# How a nanobody meets a bacterial immunity protein

The starting design is a nanobody (VHH) modelled against immunity protein 8 of a polymorphic toxin system from Streptosporangiaceae.

Target sequence: MSSFRWPDLEDGHGVADPAHACELLEMYVGPQSEPGEERFQLTVCTPSALAERLHHHPVLIGRHWLFVPELRPAEVGRWLSDRIAVLEAATWSELAAKIGRIGEWEFEDWLGGPEE

Starting nanobody: QVQLVESGGGLVQPGGSLRLSCAASGFTFSDFSEYSLGWFRQAPGQGLEAVAAIGYNEKSHYYADSVKGRFTISRDNSKNTLYLQMNSLRAEDTAVYYCAARGRGQSYYNYPDFYWGQGTLVTVSS

The two are predicted to dock like this:
């Protein structure tokens, strides 16, 4: 089960300029057999917005970025859902680590999941 | 900006209990609920050890094997406070305990912000 939230976008009005945008995305994904979801975060960014960001921050570590020619929240959500749906693992913690290659898992580098 | 202040440490006998609190400030109340929270500890002469973590939704809990079954992490988002209930304390639990918070990534850096408290000392001794 997965859902998405764009915390810095208001009221579902969408992105003001889809061709020039850089937005935080929260993915909420949980174990298939249990209720509850954990948070994975990534930045969805257009090339022009990335270029502007680099003028202010000349070096950026590129972990957990998703690059798009235009930022369309519904299309991003569909792509991520399809990508996550094909991931498989024996345990939730192993699956969360695989999802963590896309978006930063809220428990990354803490405990590694004590229930493993 | 974000500040974390631990309290509740002290001297306790083996088998005893303590409850640590971590008061968070420097953000609005809605911002605390967005953070994943946890406790770390450092015993004298040793490295930092993760003890427990709790997710933004309060249902996801993680514990180090050394404390599982004895410690319980919880949060109260209405009070911007994180808790660690420590039961059946042992000498090896003696350490400085640190509260930590991990928020959403910064829009310009894509790094999660880690914020740390100053620590509270727990001594388990006869």
């Amino acid at each position: 089960m997965s859902s998405f939230r764009w915390p810095d976008l208001e009221d579902g009005h969408g992105v003001a300029d889809p061709a020039h945008a850089c937005e935080l995305l929260e993915m909420y994904v949980g174990p298939q057999s249990e209720p509850g979801e954990e948070r994975f975060q990534l930045t969805v960014c257009t090339p022009s917005a990335l270029a502007e960001r680099l003028h202010h921050h000349p070096v950026l570590i590129g972990r957990h970025w998703l690059f798009v020619p235009e930022l369309r929240p519904a299309e991003v959500g569909r792509w991520l859902s399809d990508r996550i749906a094909v991931l498989e693992a024996a345990t939730w913690s192993e699956l969360a680590a695989k999802i963590g290659r896309i978006g930063e898992w809220e428990f990354e580098d803490w405990l590694g999941g004590p229930e493993e | 900006q974000v500040q974390l202040v631990e309290s509740g440490g002290g001297l306790v006998q083996p088998g005893g209990s303590l409850r640590l609190s971590c008061a968070a400030s420097g953000f609005t109340f809605s911002d605390f609920s967005e953070y994943s929270l946890g406790w770390f500890r450092q015993a004298p002469g040793q490295g930092l050890e993760a003890v427990a973590a709790i997710g933004y939704n309060e249902k996801s809990h993680y514990y180090a094997d050394s404390v599982k079954g004895r410690f319980t992490i919880s949060r109260d988002n209405s009070k911007n406070t994180l808790y660690l209930q420590m039961n059946s304390l042992r000498a090896e639990d003696t350490a400085v305990y640190y509260c930590a918070a991990r928020g959403r990534g910064q829009s310009y850096y894509n790094y999660p912000d880690f914020y740390w408290g100053q620590g509270t000392l727990v001594t388990v001794s006869s």

Numbering runs sequentially along each chain, not by an antibody scheme. The binder's CDR1 reaches target Arg39 and Glu106, CDR2 covers target Glu38 and Phe107, and framework residues rest against target Trp110 and Leu111. CDR3 forms salt bridges with target Glu26 and Glu104 and extends to target Arg53 and His57.

Every structure and binding effect here is computed, not measured. Each candidate mutates the parent, the best binder so far.

## Candidate 1

What does serine in place of Pro112 do?

It is predicted to strengthen binding and is carried forward. Either residue at this CDR3 position only grazes target Glu104, so direct contacts do not explain the gain. Elsewhere, binder Arg102 trades its salt bridge with target Glu104 for a hydrogen bond to the backbone of target Trp105.

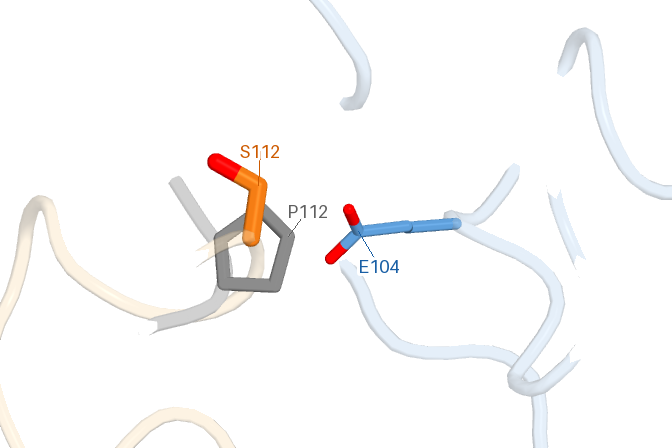
Serine (orange) in place of binder Pro112 (gray), with target Glu104 (blue). Throughout, dashed lines are the polar contacts of just the one model drawn; the text counts only contacts that most of the models share.

## Candidate 2

What follows from arginine in place of both Ser60 and Gly105?

Predicted affinity increases greatly, and both mutations stay. In CDR2, Ser60 touches target Glu38 and Phe107. Arg60 keeps those partners, forms salt bridges with target Glu34 and Glu38, and lies along the loop between them.

In CDR3, Arg105 retains glycine's backbone hydrogen bond to target Gln41 while adding a salt bridge to target Glu104 and hydrogen bonds to target Thr43, Arg63 and His64. Long, positive side chains plausibly suit these acidic patches, though neither mutation can be credited alone.

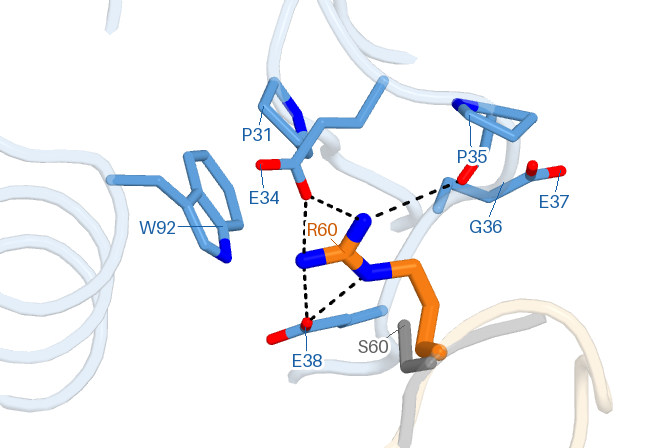
Arginine in place of Ser60, with target residues including Glu34, Pro35 and Glu38.

## Candidate 3

How does asparagine in place of Ser112 fare?

Predicted affinity is about the same, so the parent stands. In this parent, Ser112 hydrogen-bonds to target Glu104. Asparagine bonds to the same residue through its backbone, which may be an even exchange.

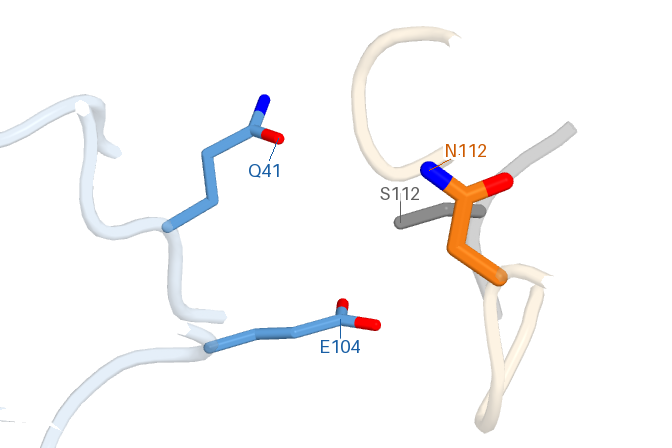
Asparagine in place of Ser112, with target Gln41 and Glu104.

## Candidate 4

What happens with tyrosine in place of Gly55 and methionine in place of Tyr62?

This CDR2 pair is predicted to weaken binding severely and is dropped. In the parent, Gly55 skims target Glu106 and Phe107, while Tyr62 hydrogen-bonds to target Glu38 and Trp92 and leans on target Phe107 and Leu111. The candidate cannot be placed reliably on the target, so its contacts are unknown. Crowding at position 55 or loss of the ring and hydroxyl at 62 could be responsible.

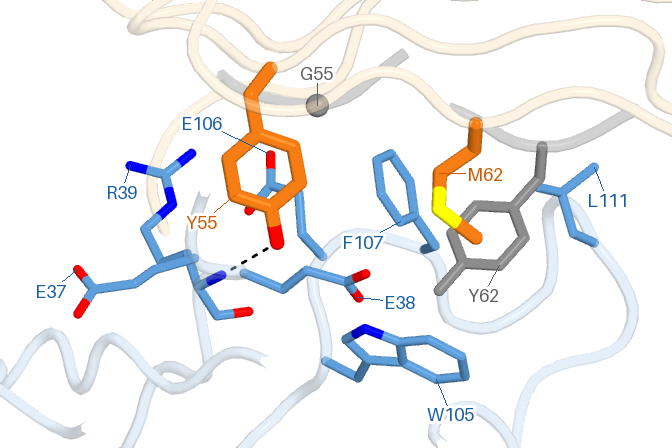
Tyrosine in place of Gly55 and methionine in place of Tyr62, with target residues including Glu38 and Phe107.

## Candidate 5

What about aspartate in place of binder Glu34 and threonine in place of Ser36?

Predicted binding holds steady, and neither CDR1 mutation is kept. Aspartate preserves the backbone hydrogen bond to target Arg39. Threonine, with a hydroxyl like serine's, still bonds to target Glu106, and its added contacts with target Phe107 and Trp110 bring no evident benefit.

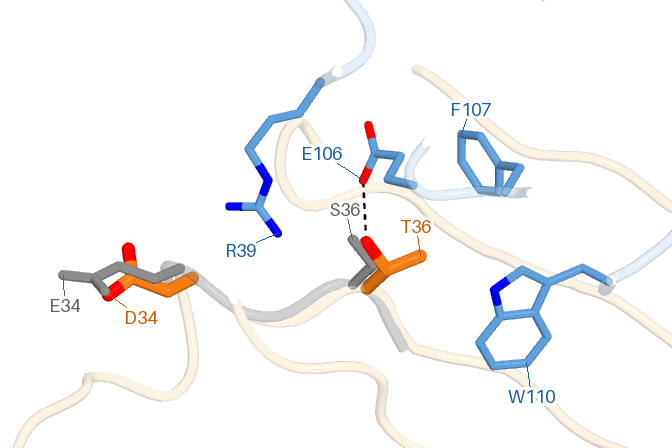
Aspartate in place of binder Glu34 and threonine in place of Ser36, with target Arg39, Glu106, Phe107 and Trp110.

## Candidate 6

What comes of histidine in place of Ser107 and asparagine in place of Tyr108?

Predicted affinity hardly moves, and the parent remains. Ser107 touches target Leu24 and bonds through its backbone to target Arg53, while Tyr108 lies against target Arg53 and His57. Histidine finds no lasting partner and asparagine only brushes the surface, suggesting that these CDR3 contacts contribute little.

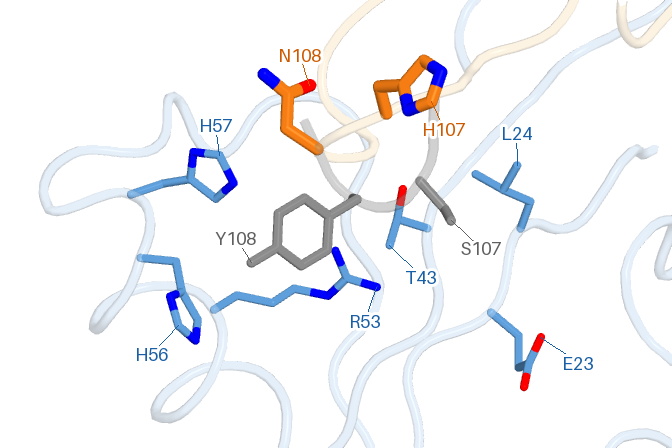
Histidine in place of Ser107 and asparagine in place of Tyr108, with target residues including Leu24, Arg53 and His57.

## Candidate 7

What is the effect of serine in place of Gly103?

Predicted affinity decreases, so glycine stays. Its backbone hydrogen bond to target Gln41 disappears with serine, and binder Arg105 loses contacts along target Gln41, Leu42 and Thr43. Glycine may allow a backbone shape that seats CDR3 against this strand.

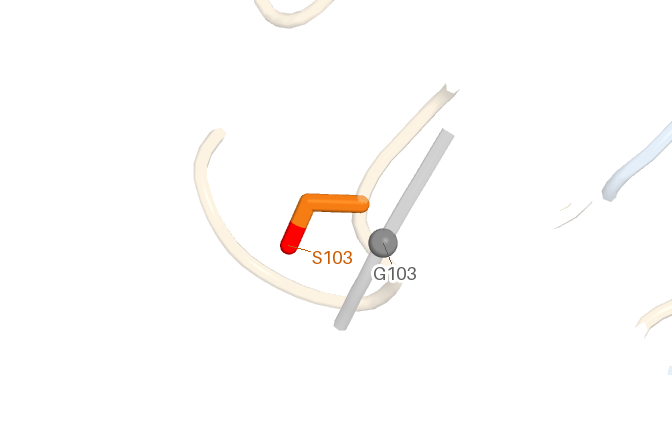
Serine in place of Gly103, with no target residue close enough to draw.

## Candidate 8

How does the design respond to asparagine in place of Ser36?

The mutation is predicted to weaken binding and is set aside. Serine's hydrogen bond to target Glu106 gives way to one with target Trp110. Since threonine keeps the original bond and is tolerated, a small hydroxyl side chain seems the better match for that carboxylate.

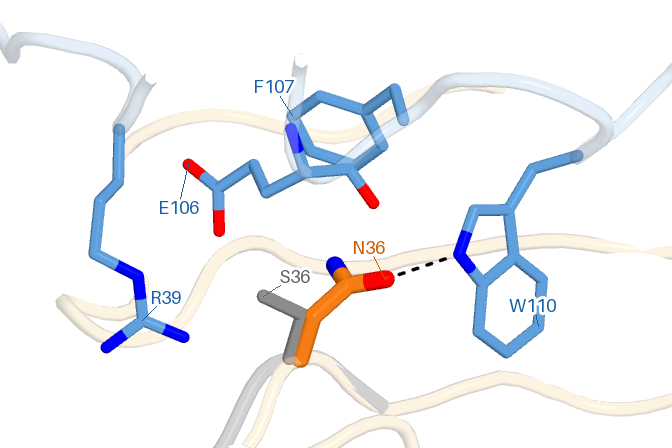
Asparagine in place of Ser36, with target Arg39, Glu106, Phe107 and Trp110.

## Candidate 9

What about proline in place of Tyr108?

Predicted affinity increases, making this the new parent. Whereas tyrosine lies against target Arg53 and His57, proline settles against target Cys22, Glu23, Leu24 and Thr43, with a backbone hydrogen bond to that threonine. Its compact, rigid ring may fit CDR3 to these strands. Asparagine in candidate 6 also loosens the old contacts, but gains no such foothold.

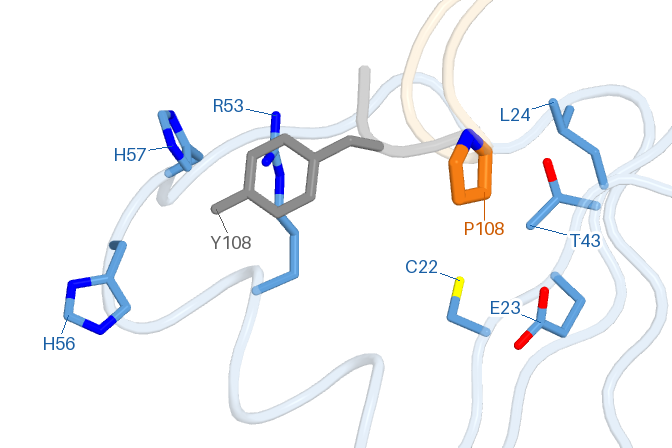
Proline in place of Tyr108, with target residues including Cys22, Leu24, Thr43 and Arg53.

## Candidate 10

What does threonine in place of His61 do?

It leaves predicted binding essentially unchanged and is not adopted. Although both its CDR2 neighbours engage the target, position 61 makes no persistent contact with either side chain.

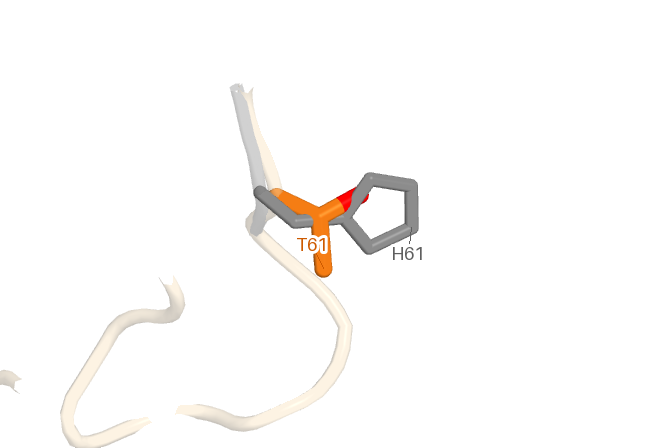
Threonine in place of His61, with no target residue close enough to draw.

## Candidate 11

What follows from leucine in place of Arg104 and arginine in place of Tyr111?

Predicted affinity decreases sharply, and both CDR3 mutations are discarded. Leucine touches target Arg39, Gln41 and Glu106 but cannot replace arginine's salt bridge to target Glu26. Tyr111 hydrogen-bonds to the target backbone at Ile61 and Arg63 and rests against target His64 and Glu104, whereas Arg111 scarcely reaches target Ile61. Either loss could matter, and this pair cannot separate them.

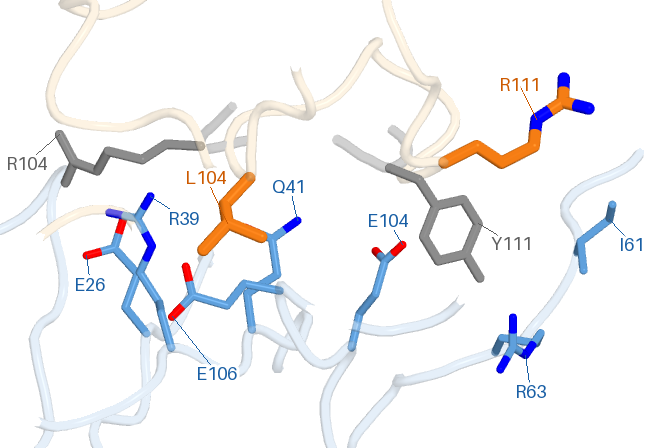
Leucine in place of Arg104 and arginine in place of Tyr111, with target residues including Glu26, Ile61 and Arg63.

## Candidate 12

How does tryptophan in place of Tyr109 fare?

Predicted affinity stays level, so tyrosine remains in CDR3. Both rings contact target Cys22, Arg53 and Trp65. Tryptophan also reaches target Leu50 and Leu60, but covering more hydrophobic surface here brings no apparent reward.

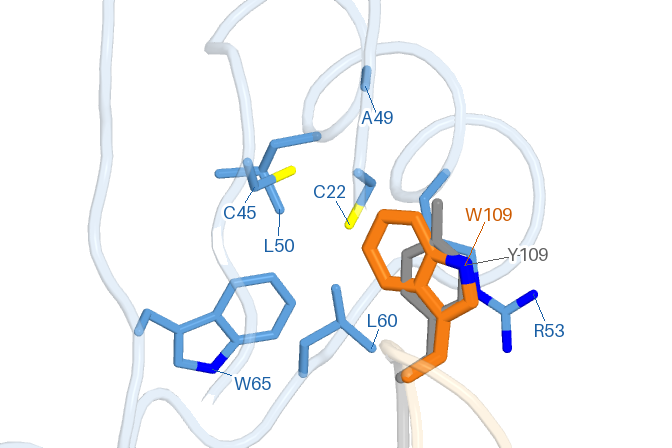
Tryptophan in place of Tyr109, with target residues including Leu50, Arg53, Leu60 and Trp65.

## Candidate 13

What happens with alanine in place of Gly55?

Binding is predicted to weaken, and glycine is retained. The added methyl group meets target Phe107, which glycine only skims, but binder Arg60 loses contact with that ring and binder Tyr56 with target Glu38. Even a small side chain seems to disturb CDR2, consistent with the result for candidate 4.

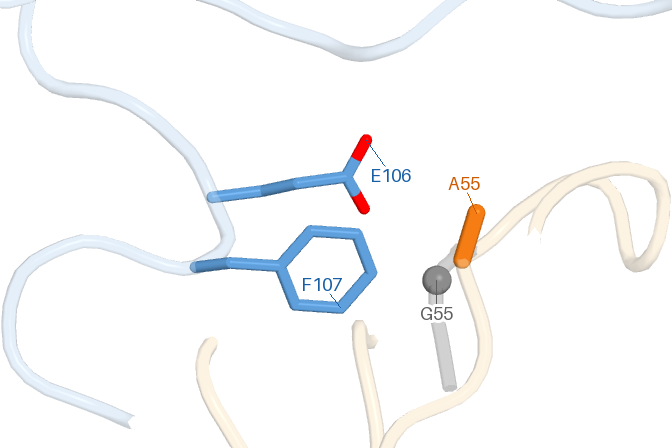
Alanine in place of Gly55, with target Glu106 and Phe107.

## Candidate 14

What comes of tyrosine in place of Arg104?

A large decrease in predicted affinity rules it out. Tyrosine still touches target Arg39 and removes a positive charge near target Arg5 and Arg39, but offers target Glu26 a hydrogen bond instead of a salt bridge. The charge pairing, also missing with leucine in candidate 11, appears to outweigh the nearby repulsion.

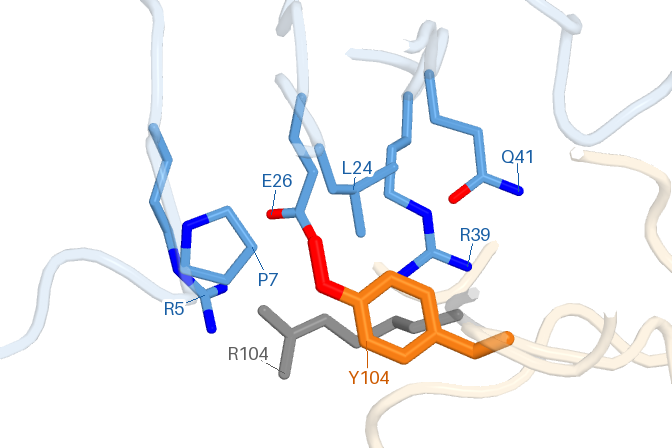
Tyrosine in place of Arg104, with target residues including Arg5, Glu26 and Arg39.

## Candidate 15

What does aspartate in place of binder Glu34 do by itself?

No appreciable change in binding is predicted, and the parent stands. Both residues bond to target Arg39 through their backbone, which probably makes side-chain length unimportant.

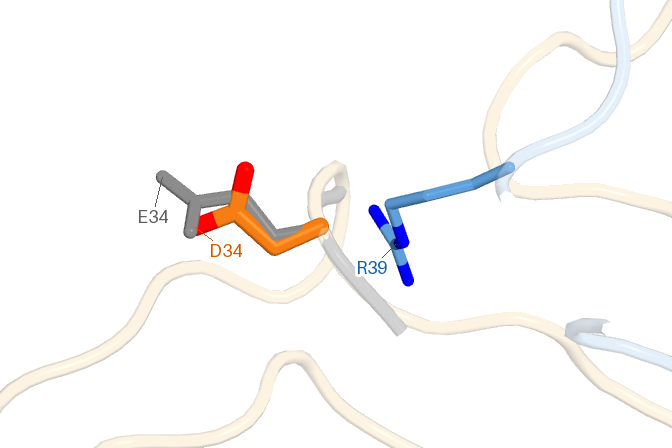
Aspartate in place of binder Glu34, with target Arg39.

## Candidate 16

What is the effect of methionine in place of Ile54?

Predicted affinity is much as before, so isoleucine stays. Either hydrophobic side chain at this CDR2 position makes only glancing contact with target Phe107.

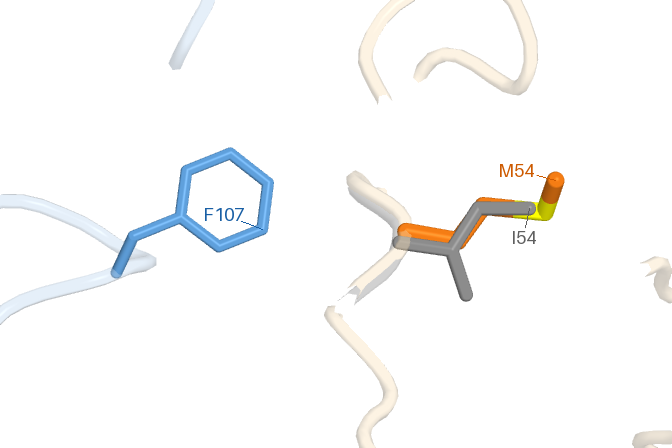
Methionine in place of Ile54, with target Phe107.

## Candidate 17

How does the design respond to alanine in place of Leu37?

This CDR1 mutation is predicted to weaken binding and is not kept. Both residues merely brush target Trp110, so their contacts do not explain the result. Leucine may support the nanobody's own fold.

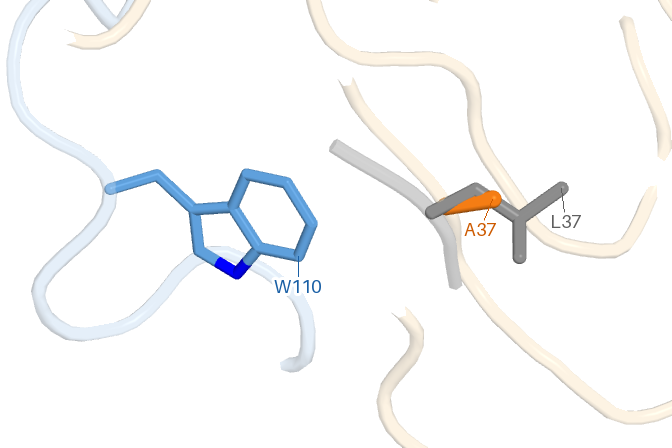
Alanine in place of Leu37, with target Trp110.

## The resulting design and what the target favors

Candidate 9 is the best overall, with predicted binding far stronger than at the start. It carries arginine in place of Ser60 and Gly105, proline in place of Tyr108, and serine in place of Pro112, and its interface is modelled with confidence.

Final nanobody: QVQLVESGGGLVQPGGSLRLSCAASGFTFSDFSEYSLGWFRQAPGQGLEAVAAIGYNEKRHYYADSVKGRFTISRDNSKNTLYLQMNSLRAEDTAVYYCAARGRRQSPYNYSDFYWGQGTLVTVSS

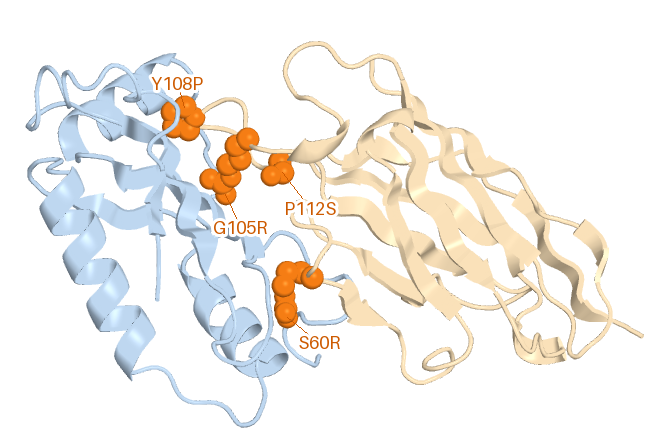
The final complex, with the target pale blue, the binder pale orange and side chains that differ from the start as orange spheres.

The predictions favor arginines facing the target's acidic patches: binder Arg60 at target Glu34 and Glu38, binder Arg104 at target Glu26, and binder Arg105 at target Glu104. Of these, only Arg104 is tested alone. They also favor proline at binder position 108 and small hydroxyl side chains at 36 and 112. Binder Tyr62 and Tyr111 combine ring contacts with hydrogen bonds, although each is mutated only in a pair. Untested binder residues Phe40, Ala50, Ala53 and Phe114 cover the hydrophobic patch around target Trp110.

The predictions argue against adding side chains at binder Gly55 or Gly103, removing the charge at 104, putting asparagine at 36, or trimming Leu37 to alanine. Extra contact alone, as with tryptophan at 109, is not enough to raise predicted affinity.